# A nanobody against a rhodanese-related sulfurtransferase

Let's begin with a tyrosine. It sits on a strand of our target, a rhodanese-related sulfurtransferase from Romboutsia lituseburensis, with an acidic helix and charged loops nearby. The structures and binding verdicts that follow are all computed, not measured.

Here is the target: MKFFYDLFKGKKYSDIDGEELKEMIKNDKKLILLDVRSKGEHSSFNIPKSKNIPLGELSLSLDKLKSYKDRNIVVYCASGARSRSGAKILTKNGFENVYNLKGGVYSYKK

And here is the starting nanobody: QVQLVESGGGLVQPGRSLRLSCAASGYSISVRVFAWYRQAPGKQRELVASIGILGKAEYADSVKGRFTISRDNGKNTVYLQMNSLKPEDTAVYYCNVNHSNYWGQGTQVTVSS

The predicted pose of the binder on its target:
Amino acid sequence: MKFFYDLFKGKKYSDIDGEELKEMIKNDKKLILLDVRSKGEHSSFNIPKSKNIPLGELSLSLDKLKSYKDRNIVVYCASGARSRSGAKILTKNGFENVYNLKGGVYSYKK
Amino acid sequence: QVQLVESGGGLVQPGRSLRLSCAASGYSISVRVFAWYRQAPGKQRELVASIGILGKAEYADSVKGRFTISRDNGKNTVYLQMNSLKPEDTAVYYCNVNHSNYWGQGTQVTVSS
């Protein structure tokens, strides 16, 4: 079953860099920014107007995001690793407009 | 919601050119990544080219220097200019938004001597 699932699913999100994120924020006022870092990390430093759902809680919190399935969602973390996992969770659960911020939050703030 | 319609395919001789179009319909402002894929008979669908939000293009090694992806956000259309076509480029070509599950009918490109 997993074998057919992996062949069918493939990678279903796009990687973007910080400059691309700036363009998205400028031109899509309904963009959802999702920080999958810990609450402590989010509180100390984040991208303004981000939602914070730590990665370990994301699968159980999908109800909170289901109204955003038609919106562009950019997932980010510190370096990009946790947010790749978050993006995969979202795409496996019917989110079709998912982006991963390469290089994490610091690639945006430069 | 977004519908993608590919066109511009055909039968051509090796060395000739074709320009494929991908017309999208849906909400107008597109801050999205687009790609062209192709699938030859009996083979898996493969990525050919992609174009980012700021227009940066990437290509499969087999088409570099011959194919050019571009976008016209005003016409809500993505293009694939295919020059110096070879028989191994024969395939059904599909455009795709954000590497999603949505696939149209595609457009057939046949390169034969």

Numbering runs sequentially along each chain, with no antibody scheme. Our tyrosine is target Y99. The binder's V33 and N98 rest against it, and N98 also hydrogen-bonds to target S14 and the backbone of target V98. Along the helix, binder I53 and L54 cover the stretch from E19 to M24.

Mutations are always in the binder, and each design is made from and compared with the incumbent, our best so far.

## 1. H99Y and S100D

Due to H99Y and S100D, the predicted interaction is undermined. In CDR3, the histidine only grazes target K11 through S14, and the serine grazes target E96. The variant has no reliable pose. Aspartate may repel that glutamate, but we cannot separate its effect from the tyrosine's.

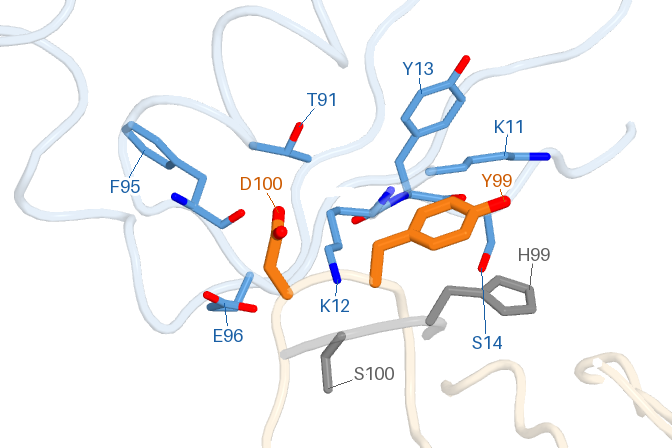
H99Y and S100D overlaid on the earlier pose near target K12 and E96, with old side chains gray, new ones orange and target residues blue. Throughout, dashed lines are the polar contacts of just the one model drawn; some don't hold up in repeat predictions, and the text doesn't count them.

## 2. V31L and L54V

There is reason to expect that V31L with L54V makes binding weaker. In the incumbent, V31 of CDR1 lies against target M24, N27 and D28, and L54 of CDR2 against target E19, E20 and E23. The new placement is uncertain. Both positions stay hydrophobic, so shape may be the issue.

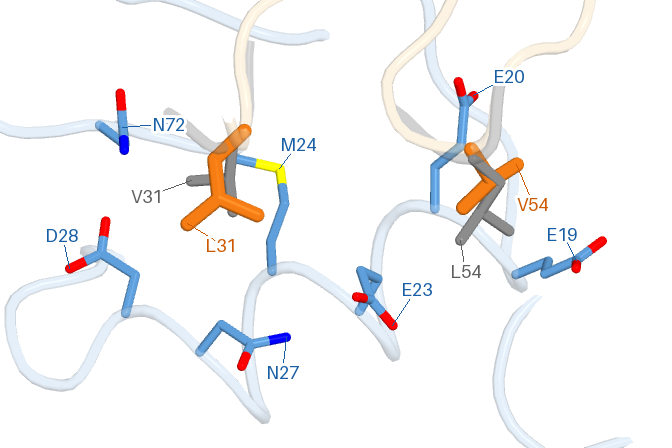
V31L and L54V with target E19, E20, E23, M24, N27 and D28.

## 3. I29V, N98D and Y102R

What I29V, N98D and Y102R produce is much weaker predicted binding. Binder I29 has no stable contact, Y102 leans on target E96, and N98 supplies the strand hydrogen bonds. No dependable pose emerges. Aspartate cannot donate a hydrogen bond as asparagine does, making N98D a plausible suspect.

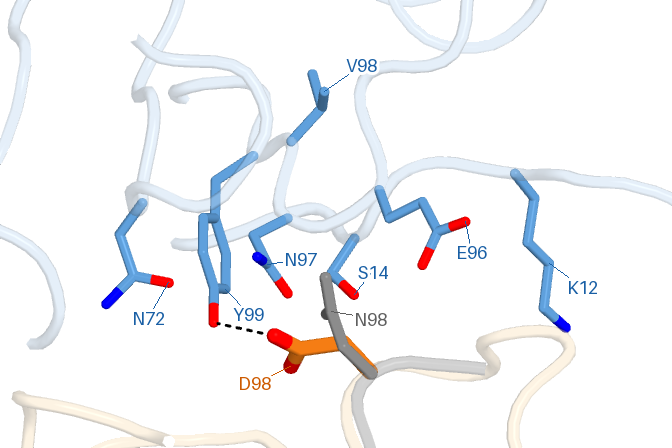
N98D beside target S14, V98 and Y99.

## 4. I53H and N98I

Due to I53H and N98I, the modelled interaction is badly undermined. Binder I53 normally nestles against target E20, E23 and M24, with a backbone hydrogen bond to E20. Here it turns polar while position 98 loses its amide. Either could explain why the binder finds no clear seat.

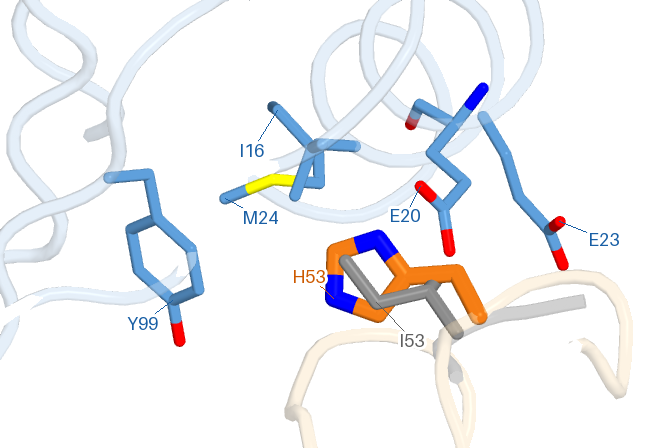
I53H beside target E20, E23 and M24.

## 5. V33N and N98R

We can expect weaker binding from V33N with N98R. Both original residues touch target S14 and Y99, and the new arrangement is unresolved. Arginine can donate hydrogen bonds, but it may be too long for this spot, and asparagine removes valine's nonpolar surface.

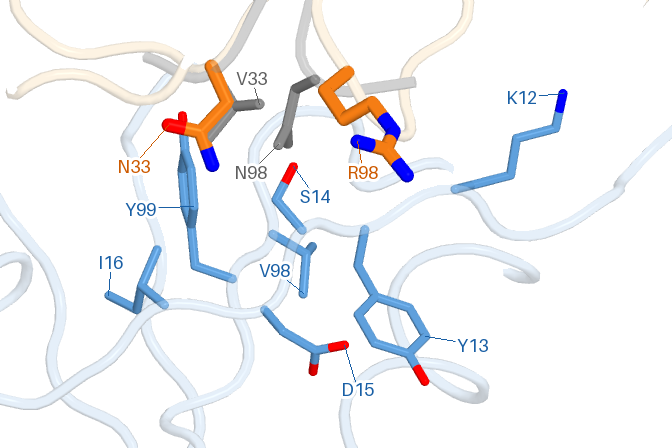
V33N and N98R overlaid on the earlier pose near target S14, V98 and Y99.

## 6. G52K and I53K

G52K and I53K produce far weaker predicted binding. You might think lysines would suit an acidic helix, yet no trustworthy pose appears. Binder G52 only skims target E20 and may have no room to grow, while I53K gives up a compact hydrophobic side chain against target M24.

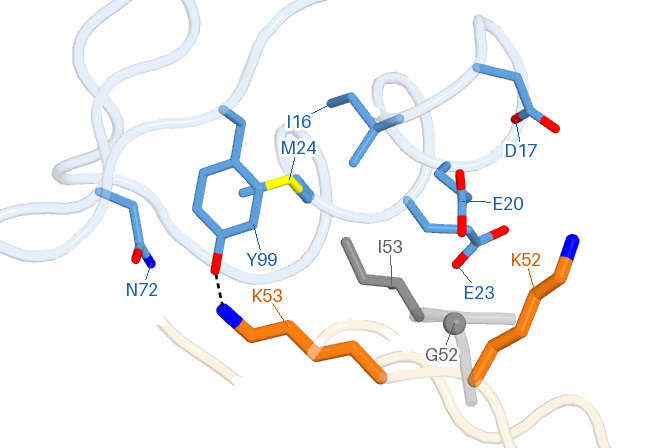
G52K and I53K near target E20, E23 and M24.

## 7. R32S and N101Y

Due to R32S and N101Y, the computed interaction is undermined. Binder R32 brushes target N72, N97 and Y99, while N101 hydrogen-bonds to target K12. With the replacements, we cannot place the binder. Lost reach at 32 or added bulk at 101 could be responsible.

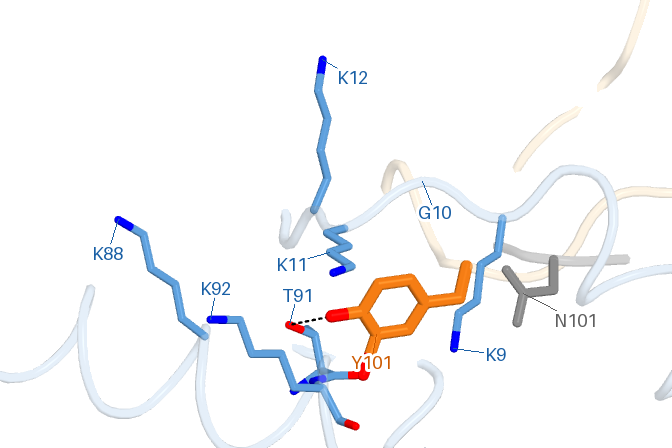
N101Y near target K11 and K12.

## 8. S30R and N101G

There is reason to expect that S30R with N101G makes binding stronger. Where serine had no lasting contact, R30 reaches target N27. The pose shifts, and position 101 trades its hydrogen bond to target K12 for a backbone bond to target E96. Glycine's flexibility may permit this, though the credit is shared. Both mutations carry forward.

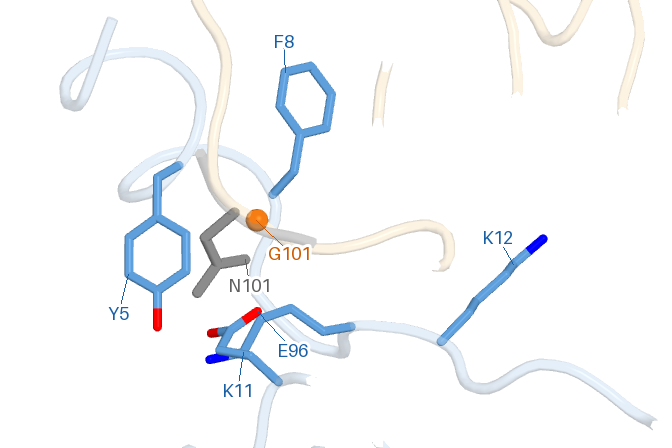
N101G with target K12 and E96.

## 9. I53T, L54I and H99D

What I53T, L54I and H99D produce is much weaker modelled binding. Both residues covering the target helix change shape, and an acid replaces the histidine skirting target K12, Y13 and S14. The pose is indeterminate. Poorer helix packing is one possible reason.

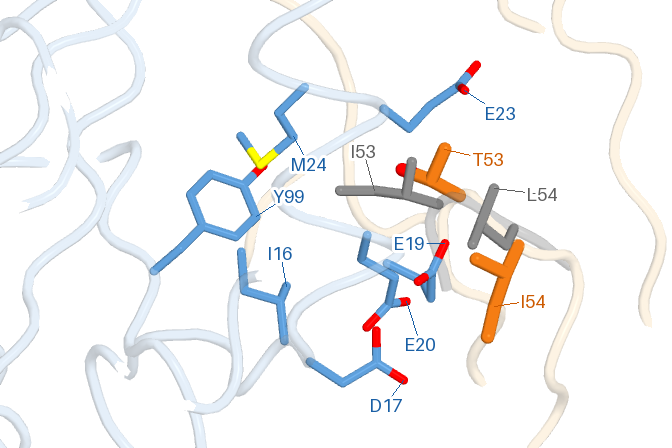
I53T and L54I overlaid on the earlier pose beside target E19, E20, E23 and M24.

## 10. R30T and Y102K

Due to R30T and Y102K, the predicted interaction is undermined. Lysine does settle against target E96, which the tyrosine now barely meets. But threonine loses target N27, binder V33 leaves target Y99, and G101 loses its bond to target E96. An attractive charge pairing apparently does not cover those losses.

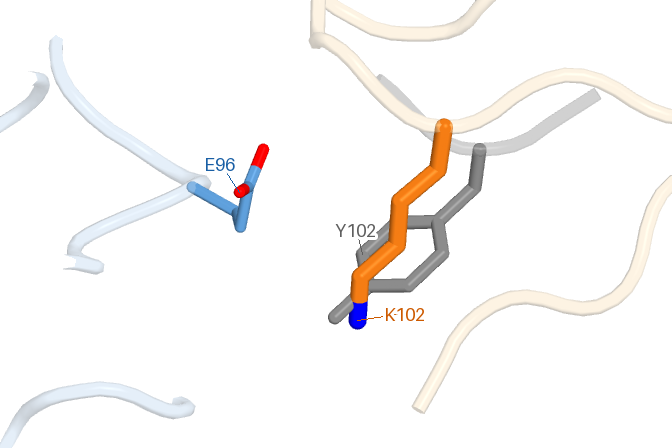
Y102K beside target E96.

## 11. L54Q and Y102F

We should expect L54Q with Y102F to make binding far weaker. No convincing pose remains. Position 102 only sheds a hydroxyl at a marginal contact with target E96, so suspicion falls more on L54Q. Leucine may suit the carbon stems of the target's helix glutamates better than an amide does.

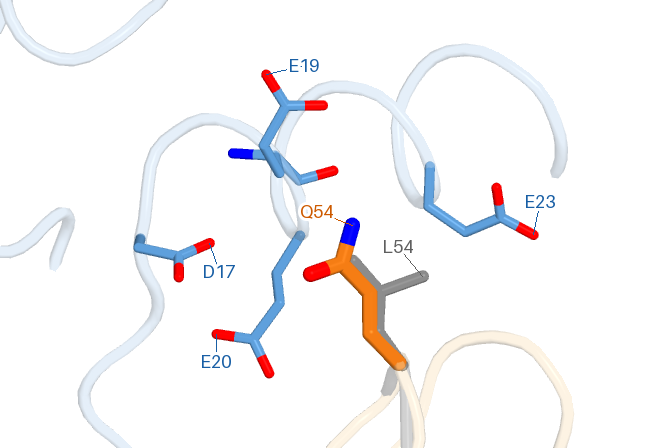
L54Q overlaid on the earlier pose near target E19, E20 and E23.

## 12. R32M and G101I

R32M and G101I produce much weaker computed binding. Methionine removes a charge lying loosely by target N72 and Y99. Isoleucine constrains the backbone that bonds to target E96, which may disturb the loop, although without a credible pose we cannot check.

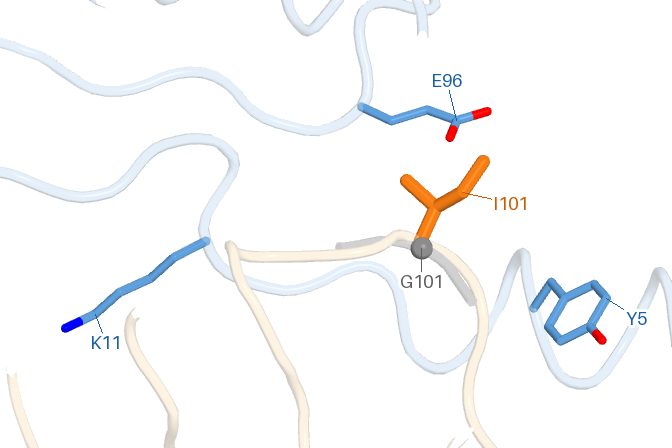
G101I near target Y5, K11 and E96.

## 13. R30S, R32K and G101N

Due to R30S, R32K and G101N, the modelled interaction is severely undermined, and the pose is in doubt. This is simply the starting sequence plus R32K. It gives up the residues that contact target N27 and E96, and lysine may also be an imperfect substitute for arginine near target N72.

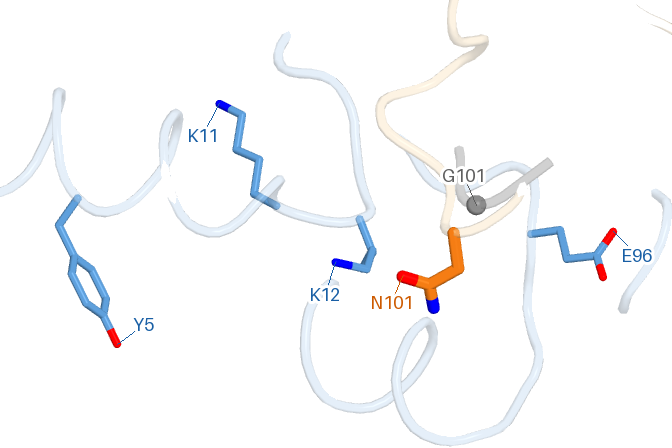
G101N near target K12 and E96.

## 14. V31T and V33S

There is reason to expect that V31T with V33S makes binding stronger. Threonine, shaped like valine, keeps target M24, N27 and D28 and adds a backbone hydrogen bond to target N72. Position 33 exchanges packing on target S14 and Y99 for a backbone bond to Y99, and binder S100 closes on target E96. CDR1 seems better seated, and this becomes the incumbent.

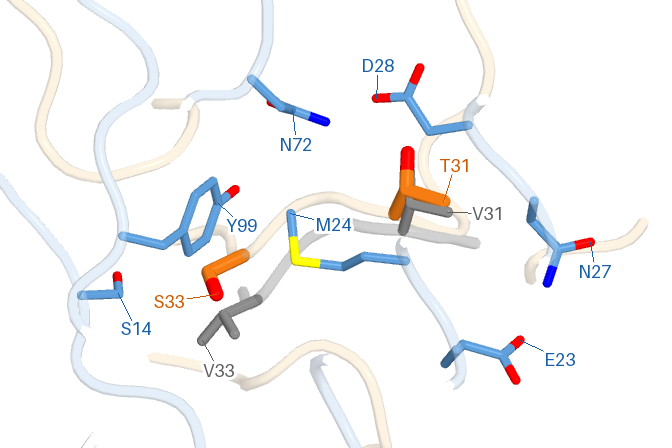
V31T and V33S with target M24, N27, D28, N72 and Y99.

## 15. Y27I, S33L and Y102W

What Y27I, S33L and Y102W produce is far tighter predicted binding. Position 27 has no consistent contact before or after. Leucine keeps the backbone bond to target Y99, so that bond needs no serine. Tryptophan spreads across target D70, E96 and N97, where tyrosine only grazed E96, and binder R32 settles on target N72.

Hydrogen bonds from binder I53 to target E20 and from binder N98 to the target S14 backbone disappear. The broad indole is the likeliest source of the gain, but it is not isolated. All three mutations carry forward.

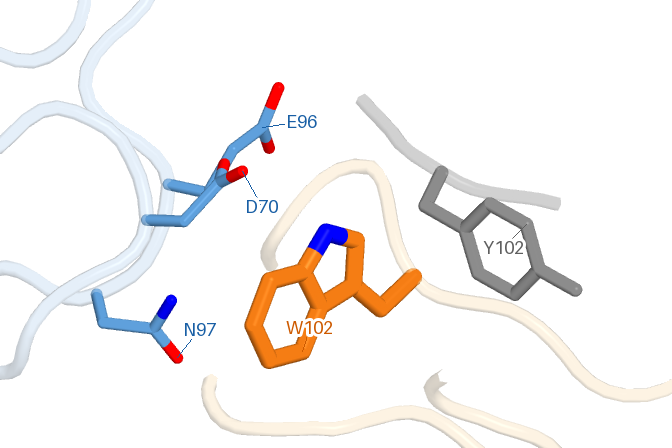
Y102W against target D70, E96 and N97.

## 16. R32Q and Y59F

Due to R32Q and Y59F, the predicted interaction is undermined. Position 59 has no steady contact either way. Glutamine swaps arginine's packing on target N72 for hydrogen bonds to target N97 and Y99, and binder N98 also bonds to N97. Meanwhile, binder T31 loses target M24 and S100 loses target E96. The new bonds seem not to repay the lost packing.

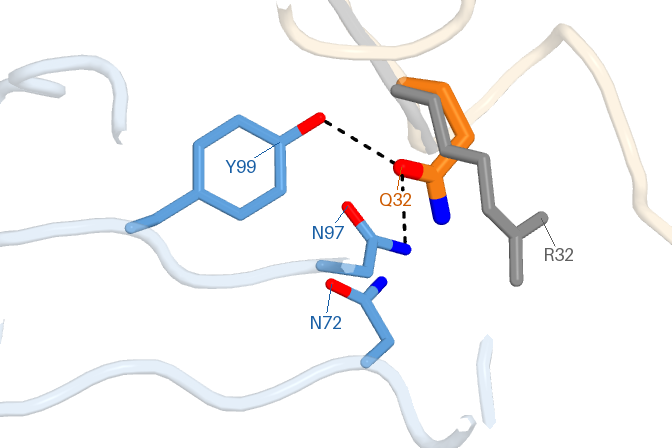
R32Q with target N72, N97 and Y99.

## What this target wants

Our best is design 15, which has a confident modelled interface and is predicted to bind far better than the start. It carries Y27I, S30R, V31T, V33L, N101G and Y102W.

Its sequence is: QVQLVESGGGLVQPGRSLRLSCAASGISIRTRLFAWYRQAPGKQRELVASIGILGKAEYADSVKGRFTISRDNGKNTVYLQMNSLKPEDTAVYYCNVNHSGWWGQGTQVTVSS

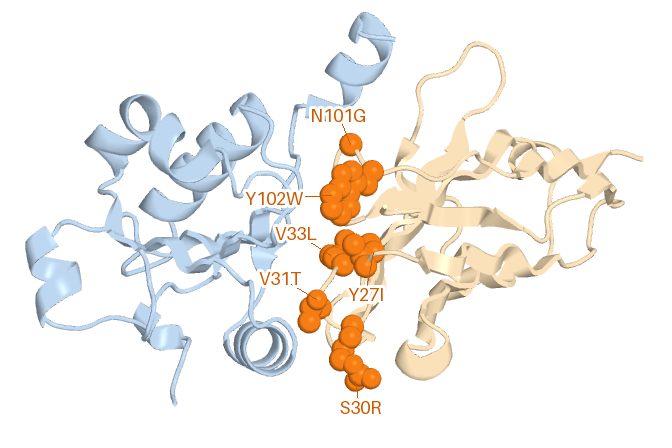
The whole final complex, with the target pale blue, the binder pale orange and side chains that differ from the start as orange spheres.

Since mutations always came in groups, treat individual preferences as inferences. Along the target helix, the predictions favor hydrophobic I53 and L54 over E19 through M24, a compact T31 by M24 and N27, and a long R30 reaching N27. In the middle, they favor binder R32 against target N72, a backbone bond from binder position 33 to target Y99, and the short amide of binder N98 bridging target S14 and V98. Near target E96, they favor a flexible glycine at 101 and a broad tryptophan at 102.

What should you avoid? Every design replacing binder R32, I53, L54 or N98 is predicted to bind worse, as are those with bulk at 101 or an acid at 99 or 100. Be wary, too, of adding positive charge just because the surface is acidic, or of gaining hydrogen bonds at the expense of close packing.